Student: An arginine sits in a loop of our target, Cas5 from Clostridia, with acidic side chains of a 64-residue minibinder gathered around it.

The target sequence is: MYDQVLVFSIKGSLAHFRQPDTTATHATYPFPPRPTIHGLLASVLGLDFDDEAGAAFLHEEHFVGLSLLKPVRTVCAQMSMHGKGFTGGGGDSFNRLTTIELVVSPHYLVYYTGSRLGELAERIRTGQSVYHTYLGSAYCLTFPVFHGLYPLLEVAPGEEEPLPCSSVVPQGVIQEILVEPGGNYAVARALPYRHVGGRFFERTLNVIYEVNGKPLKVKVRKVPEIACKFLKLPEGKVVCLW

The starting binder is: MKIREIRMQFDEDDGEKIDITITIIDDGELVEILITISSPLDAEDFDLFLMFYKNVIKNHKENR

Backbone model:
């Protein structure tokens, strides 16, 4: 059982968390999916998922949560991509125009508890990641900024009052959302939950958030569809890790 | 008289989004509900909409 939660932020000018199996537009998730955060942590540790140590890390117990430090905004950009001519080979090349969706000024607070927590905290605190860290695409560099390593304080999830949750929340842990006037709610659909090897993921889940980062007031399911933890942070905020 | 507005955004394939606005106008005697939906909803999106809509109505009744 882990007794601490690591908090760090990631930001950049742009991010691209590519959705799989897109055709005309290379769409992005609005924030890094859980496996993308695992990949970022693996890069901090210098682990490759193709070898035994990286594969072991992938299958260990991890809990991840995320808050929006800036409102989510995306733009579409058209980019020229190199292509081959009709028969390939030779001197004929052409550019293919591709629409790519990008998150603009992404800025997230990440909450993590799991294996290798002490090493992760130290490497992030000192800026000593083994590999470069990215916001999805390898062209979207980020440098994690350490915020703290705090005692893990769980909130009892069977409460009758709604919990004001300052993180994004998986739909599968929610019994009810108390909607407030003026709220702007979004559902990010079909986010991958866990990478199982190759290009396959164990399952997908929907994640609910308020676009401007306001808390979600949620009643938690008695039997959530996935394992989750609701944690109270030192400043009194409640966040959901899954 | 109370006017309440709730917005929802659902992600679709290829970066498309569905925008939904629910507006409740309640003058104490009559209640008007206006719903705008920018694109047709498939079955999953309809279930998501119903989840939010049921809570919008419940909240309004409780705070009327």
């Amino acid at each position: 059982m882990y007794d601490q939660v690591l908090v760090f932020s990631i930001k950049g000018s742009l991010a691209h968390f590519r959705q799989p199996d897109t055709t005309a537009t290379h769409a992005t998730y609005p924030f890094p999916p859980r496996p993308t955060i695992h990949g970022l942590l693996a890069s901090v540790l210098g682990l490759d998922f193709d070898d035994e140590a990286g594969a072991a890390f992938l299958h260990e117990e991890h809990f991840v949560g995320l808050s929006l430090l800036k409102p989510v905004r995306t733009v579409c950009a058209q980019m020229s991509m190199h292509g081959k001519g009709f028969t390939g080979g030779g001197g004929d090349s052409f550019n293919r125009l591709t629409t790519i969706e990008l998150v603009v000024s992404p800025h997230y607070l990440v909450y993590y508890t799991g294996s290798r927590l002490g090493e992760l905290a130290e490497r992030i605190r000192t800026g000593q990641s083994v590999y470069h860290t990215y916001l999805g695409s390898a062209y979207c560099l980020t440098f994690p900024v350490f915020h703290g390593l705090y005692p893990l304080l769980e909130v009892a999830p069977g409460e009758e009052e709604p919990l004001p949750c300052s993180s994004v929340v998986p739909q599968g842990v929610i019994q009810e959302i108390l909607v407030e006037p003026g709220g702007n709610y979004a559902v990010a659909r079909a986010l991958p939950y866990r990478h199982v090897g190759g290009r396959f993921f164990e399952r997908t889940l929907n994640v609910i958030y308020e676009v401007n980062g306001k808390p979600l007031k949620v009643k938690v399911r008695k039997v959530p569809e996935i394992a989750c933890k609701f944690l109270k942070l030192p400043e009194g905020k409640v966040v959901c890790l899954w | 008289m109370k006017i309440r507005e709730i917005r929802m955004q659902f992600d679709e394939d290829d970066g498309e989004k569905i925008d939904i606005t629910i507006t409740i106008i309640d003058d104490g005697e009559l209640v008007e509900i206006l719903i705008t939906i920018s694109s047709p909803l498939d079955a999953e999106d309809f279930d998501l909409f119903l989840m939010f809509y049921k809570n919008v109505i419940k909240n309004h009744k409780e705070n009327r």

How do they fit together?

Tutor: Every structure and effect on binding here comes from a prediction model, not a laboratory test. That arginine is target Arg189, which forms salt bridges with binder Asp42, Glu44 and Asp45. The binder's first strand pairs with the target backbone from Gly182 to Val187, while its helix lies against target Ile177, Val179, Tyr185, Val187 and Ile208. Each trial mutates the baseline, meaning the best binder so far.

Student: In the binder's helix, Phe52 rests against target Ile177, Tyr185, Val187 and Ile208. Does Phe52Trp tend to improve or spoil binding?

Tutor: It is predicted to spoil it badly, so Phe52 stays. The variant has no reliable placement on the target. The larger indole probably cannot fit the space that holds a phenyl ring.

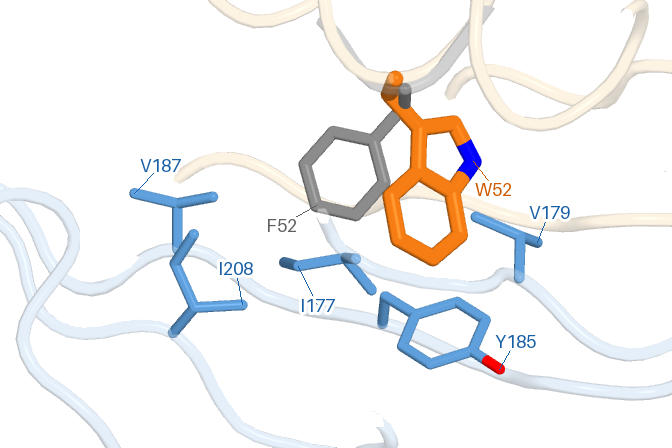
Phe52Trp laid onto the baseline's pose, with the old side chain gray, the new one orange, and target Ile177, Val179, Tyr185, Val187 and Ile208 blue. In every panel, a dashed line is a polar contact in that particular model; the text follows the consensus of the predictions, so the two can differ.

Student: Met8, on the binder's first strand, only grazes target Tyr185. What does Met8Trp do to the strength of the complex?

Tutor: It weakens it greatly in the prediction, and no trustworthy pose remains. Light contact need not mean spare room: a rigid tryptophan may crowd the interface where methionine can bend aside.

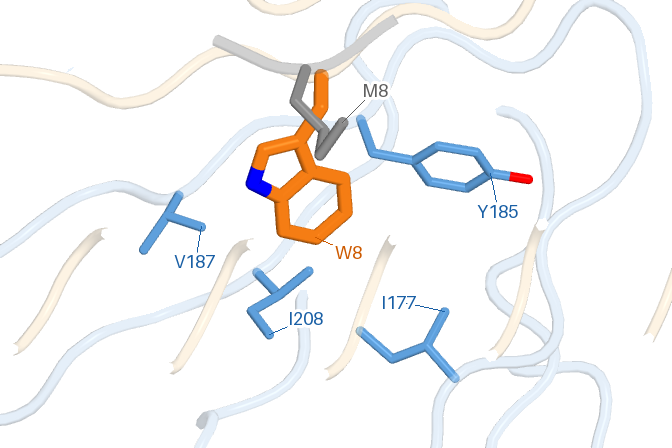
Met8Trp with target Ile177, Tyr185, Val187 and Ile208.

Student: Binder Glu44, in the helix, has a salt bridge to target Arg189 and a hydrogen bond to target Asn206. Is Glu44Gln a gain-of-affinity mutation?

Tutor: No, predicted affinity is about unchanged, and Glu44 is kept. Glutamine hydrogen-bonds to Arg189 instead. With binder Asp42 and Asp45 nearby, this one charge may be dispensable.

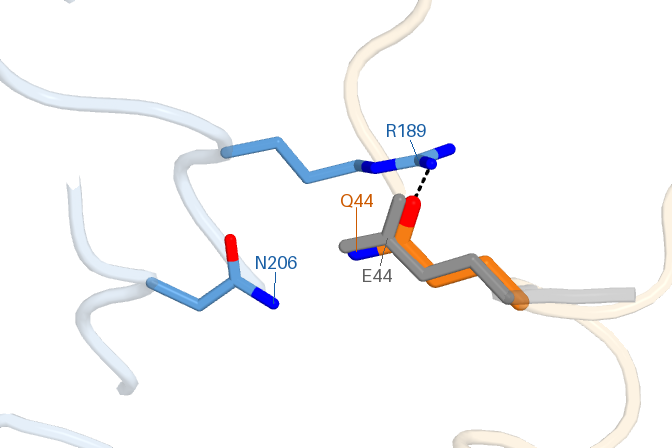
Glu44Gln with target Arg189 and Asn206.

Student: Binder Arg7 pairs its backbone with target Gly183 and Tyr185 and leans on Asn184. Is Arg7Val predicted to improve on the baseline?

Tutor: No, it is a large step backward, with no convincing bound arrangement. Valine normally suits strands, so the backbone pairing does not explain this. Losing the long side chain against Asn184 may contribute.

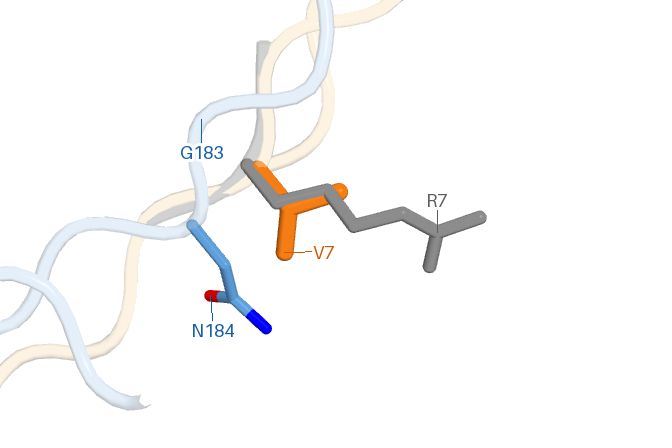
Arg7Val with target Gly183 and Asn184.

Student: Next to it, binder Ile6 touches target Val179 and Tyr185. Is Ile6Phe an upgrade or a downgrade?

Tutor: A predicted upgrade, and it becomes the baseline. Phe6 keeps Val179 and trades Tyr185 for target Glu180 and Pro181, while binder Phe52 shifts from target Val187 to Val179. The flat ring probably covers this loop better, as aromatic rings often sit well against proline.

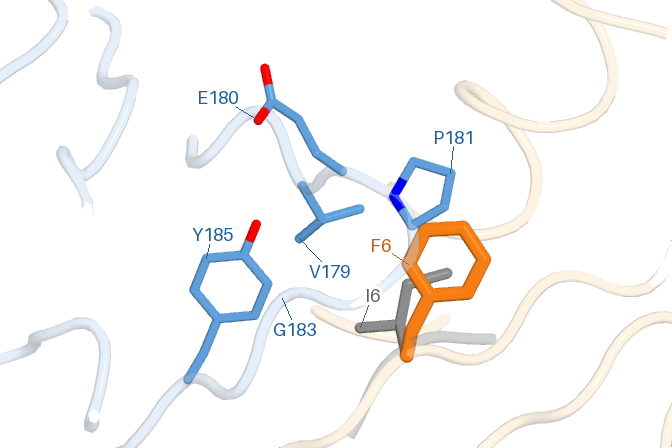
Ile6Phe with target Val179, Glu180, Pro181 and Tyr185.

Student: Val56, in the binder's helix, also meets target Val179. Does Val56Ala help or harm binding?

Tutor: It seems to do neither in the model, so Val56 stays. Alanine hardly reaches Val179, and binder Asn55 stops packing there too. However, binder Asn59 gains target Pro181, and binder Lys54 takes over from Lys58 in bridging to target Glu176. Such adjustments may offset the loss.

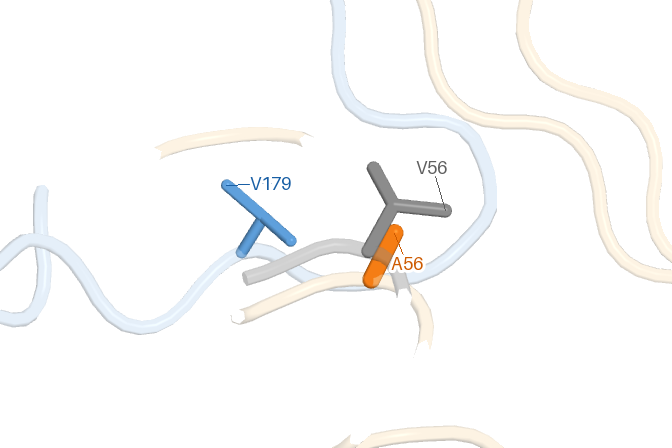
Val56Ala with target Val179.

Student: In the baseline, Glu12 on the binder's first strand forms a salt bridge with target Arg189. What does Glu12Ala do to the complex?

Tutor: Nothing notable to its predicted strength, and the baseline stands. Alanine has no lasting target contact, and binder Asp42 also loses its bridge to Arg189. Binder Met8 and Gln9 pick up target Val187 and Val211, respectively. Either these compensate, or the lost bridges contribute little.

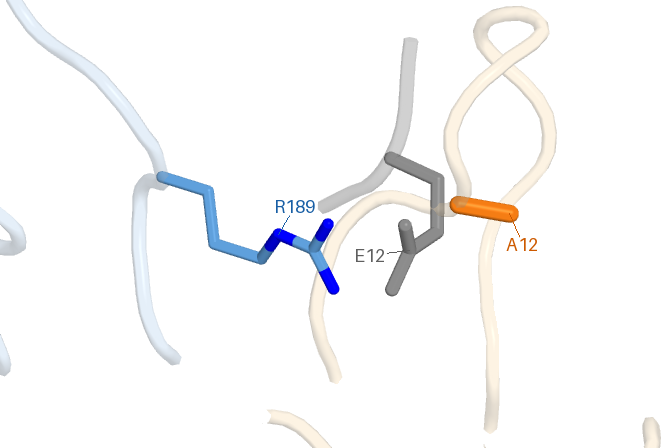
Glu12Ala with target Arg189.

Student: Binder Phe6 lies across target Val179, Glu180 and Pro181. Does Phe6Val raise affinity?

Tutor: No, it reduces predicted affinity. Valine touches target Val179 and Tyr185, as isoleucine does, and seems too short to cover Glu180 and Pro181. Extra contacts from the binder's helix apparently do not make up for that.

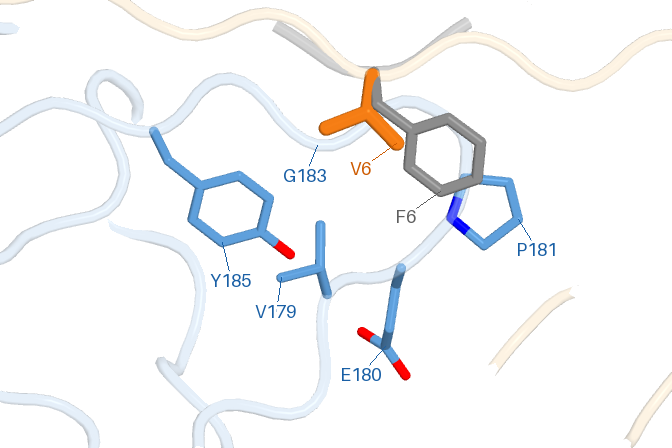
Phe6Val with target Val179, Glu180, Pro181 and Tyr185.

Student: Phe6Met puts a flexible side chain in place of the ring on that same target loop. Is it expected to be an improvement?

Tutor: No, a large step backward, and the model cannot settle on a pose. Being hydrophobic is apparently not enough here. Methionine may lack the fixed shape of a ring or a branched side chain, though no contacts are available to confirm this.

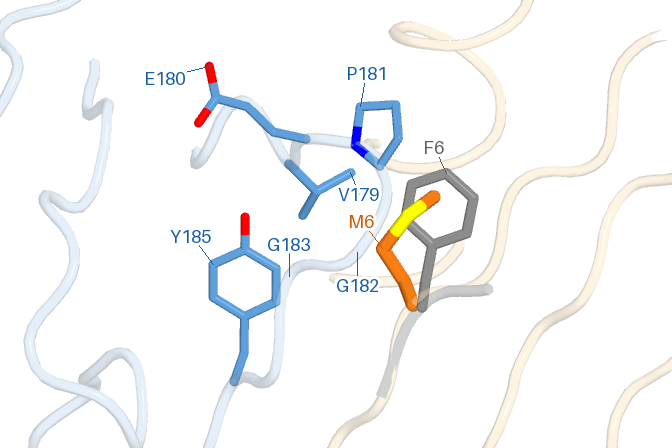
Phe6Met with the target loop from Val179 to Gly183, and Tyr185.

Student: Binder Gln9 pairs its backbone with target Tyr185 and Val187 and rests on Ala186. Is Gln9Tyr an upgrade or a downgrade?

Tutor: A predicted downgrade, so Gln9 remains. Tyrosine keeps those interactions and adds target Val211, so the contacts do not explain the loss. Touching more of the target does not by itself make a better design.

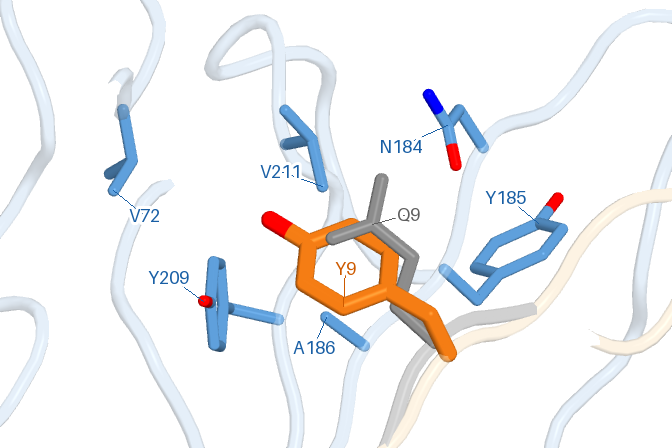
Gln9Tyr with target Tyr185, Ala186, Tyr209 and Val211.

Student: Back at binder Phe6, whose ring contacts target Val179, Glu180 and Pro181, does Phe6Lys improve or spoil binding?

Tutor: It spoils predicted binding severely, leaving no dependable pose, and Phe6 is retained. Although Glu180 offers an opposite charge, this spot probably rewards a firm nonpolar surface, which a flexible, charged lysine supplies poorly.

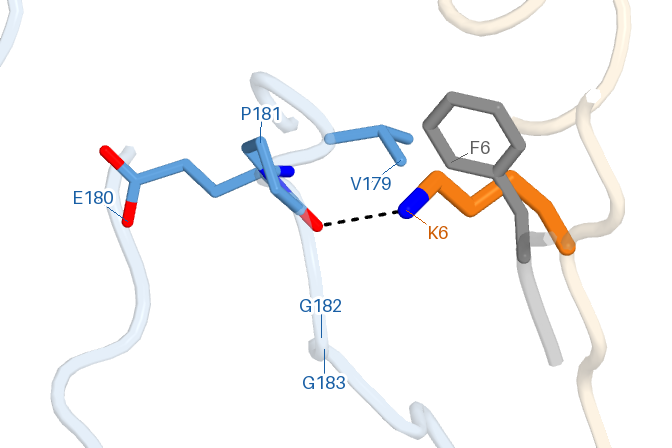
Phe6Lys with the target loop from Val179 to Gly183.

Student: Glu12Ile replaces the binder glutamate that bridges to target Arg189 with a branched hydrophobic residue. How does that affect the strength of the complex?

Tutor: The model shows no notable change, so Glu12 stays. Isoleucine only brushes Arg189, and the bridge from binder Asp42 is again lost. Together with the alanine trial, this suggests that the side chain at position 12 matters little.

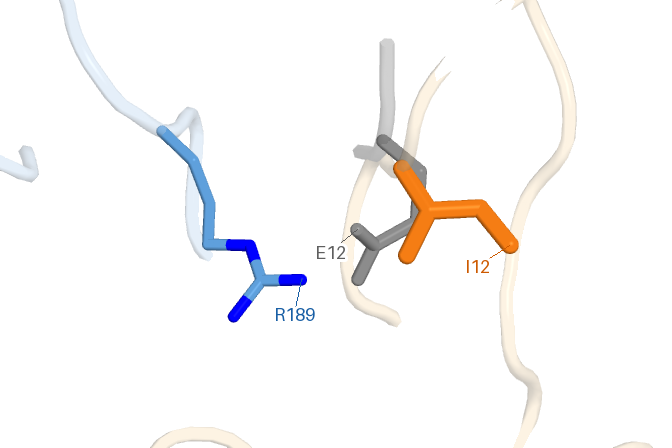
Glu12Ile with target Arg189.

Student: Asp13, in the loop after the binder's first strand, makes only faint contact with target Gln19. Is Asp13Pro a gain-of-affinity mutation?

Tutor: Yes, predicted affinity improves, and Pro13 joins Phe6 in the baseline. Proline nestles against target Arg189 and Ala190. Binder Asp11 gains a backbone hydrogen bond with Arg189, and binder Met8 settles on target Val187. The rigid ring probably holds the end of the strand in a shape that extends the pairing.

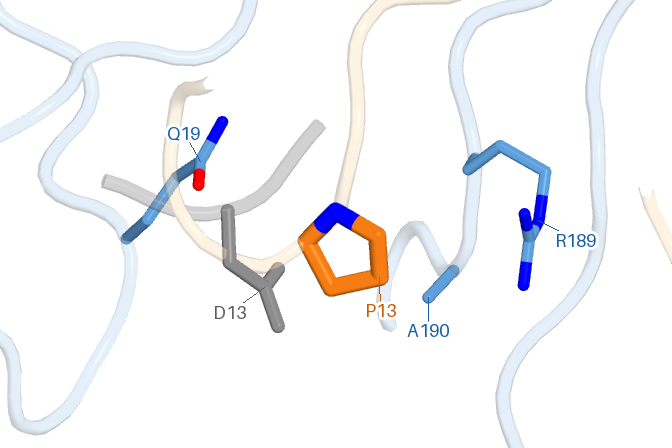
Asp13Pro with target Gln19, Arg189 and Ala190.

Student: With binder Pro13 against target Arg189 and Ala190, is Pro13Ser predicted to improve on the baseline?

Tutor: No, it is a step backward. Serine just skims target Thr22. Binder Asp11 loses its hydrogen bonds to target Arg189 and Tyr209, and binder Met8 leaves target Val187. This suggests that proline's benefit comes from its own shape and packing, beyond simply removing aspartate's charge.

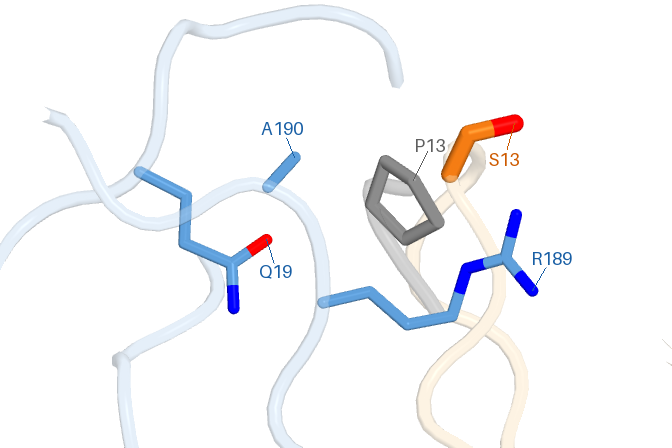
Pro13Ser with target Gln19, Arg189 and Ala190.

Student: Its loop neighbour, binder Asp14, lightly contacts target Gln19 and Thr22. Is Asp14Leu an upgrade or a downgrade?

Tutor: A downgrade in the prediction, so Asp14 stays. Leu14 makes a hydrogen bond to Gln19 involving the backbone, which does not account for the decline. Aspartate may suit the turn better, or leucine may be left exposed to water.

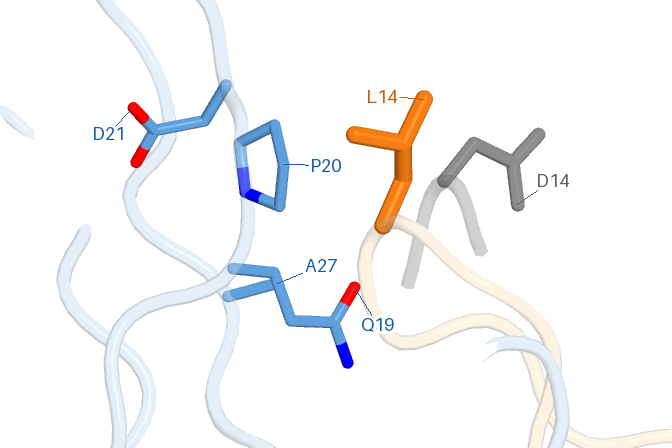
Asp14Leu with target Gln19, Pro20, Asp21 and Ala27.

Student: On the first strand, binder Asp11 pairs its backbone with target Val187 and Arg189 and hydrogen-bonds to Tyr209. Does Asp11Ile tend to improve or spoil binding?

Tutor: It is predicted to improve it greatly, and it enters the baseline. Isoleucine keeps the backbone pairing and exchanges the Tyr209 bond for packing against target Pro30. Binder Glu12 and Pro13 gain backbone hydrogen bonds to target Gln19, and binder Leu48 trades target Gln171 for Arg189. A branched, strand-favoring side chain probably steadies the pairing and costs less to bury than a charge.

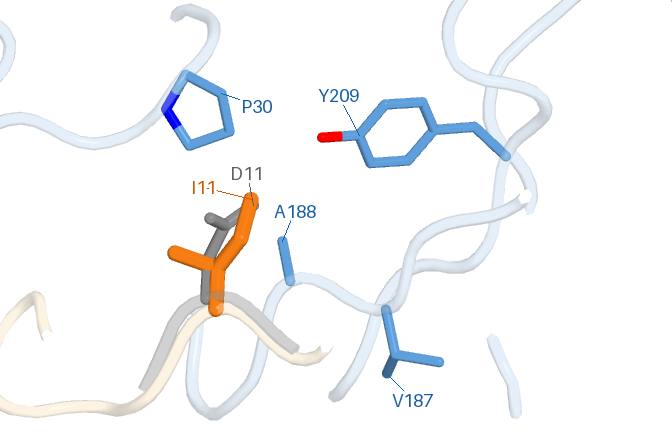
Asp11Ile with target Pro30, Val187, Ala188 and Tyr209.

Student: Which design ranks best overall?

Tutor: The Ile6Phe/Asp11Ile/Asp13Pro variant. It ranks far above the start, and its interface is predicted with confidence.

Its sequence is: MKIREFRMQFIEPDGEKIDITITIIDDGELVEILITISSPLDAEDFDLFLMFYKNVIKNHKENR

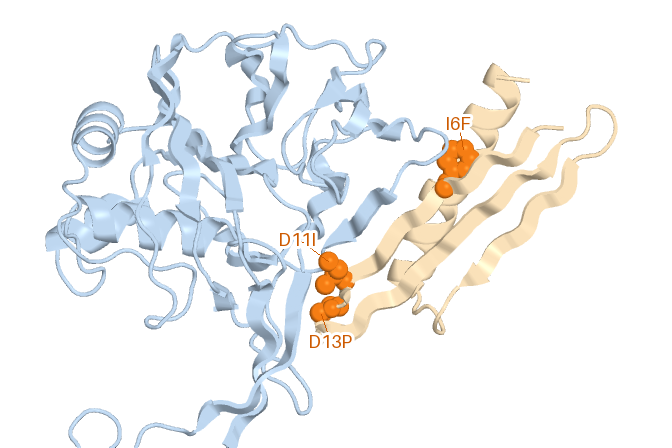
The whole final complex, with the target pale blue, the binder pale orange and the Ile6Phe/Asp11Ile/Asp13Pro side chains as orange spheres.

Student: What does this target want from a binder?

Tutor: The predictions favor a strand that pairs with the target backbone from Gly182 to Arg189, with nonpolar packing at both ends. At one end, binder position 6 does best with phenylalanine against target Val179, Glu180 and Pro181. At the other, position 11 prefers isoleucine against target Pro30, and position 13 prefers proline against target Arg189 and Ala190.

The binder's helix adds packing on target Ile177, Val179 and Val187, and acidic binder residues surround target Arg189. Binder Glu12 or Glu44 can each lose its charge with little predicted effect, though removing both is untested, and binder Val56 tolerates alanine.

The predictions argue against tryptophan in place of binder Met8 or Phe52, and against valine, methionine or lysine at position 6. They also favor keeping binder Arg7 over valine, Gln9 over tyrosine, Pro13 over serine and Asp14 over leucine. Added bulk or hydrophobicity seems to help only where its shape suits both the target surface and the binder's backbone.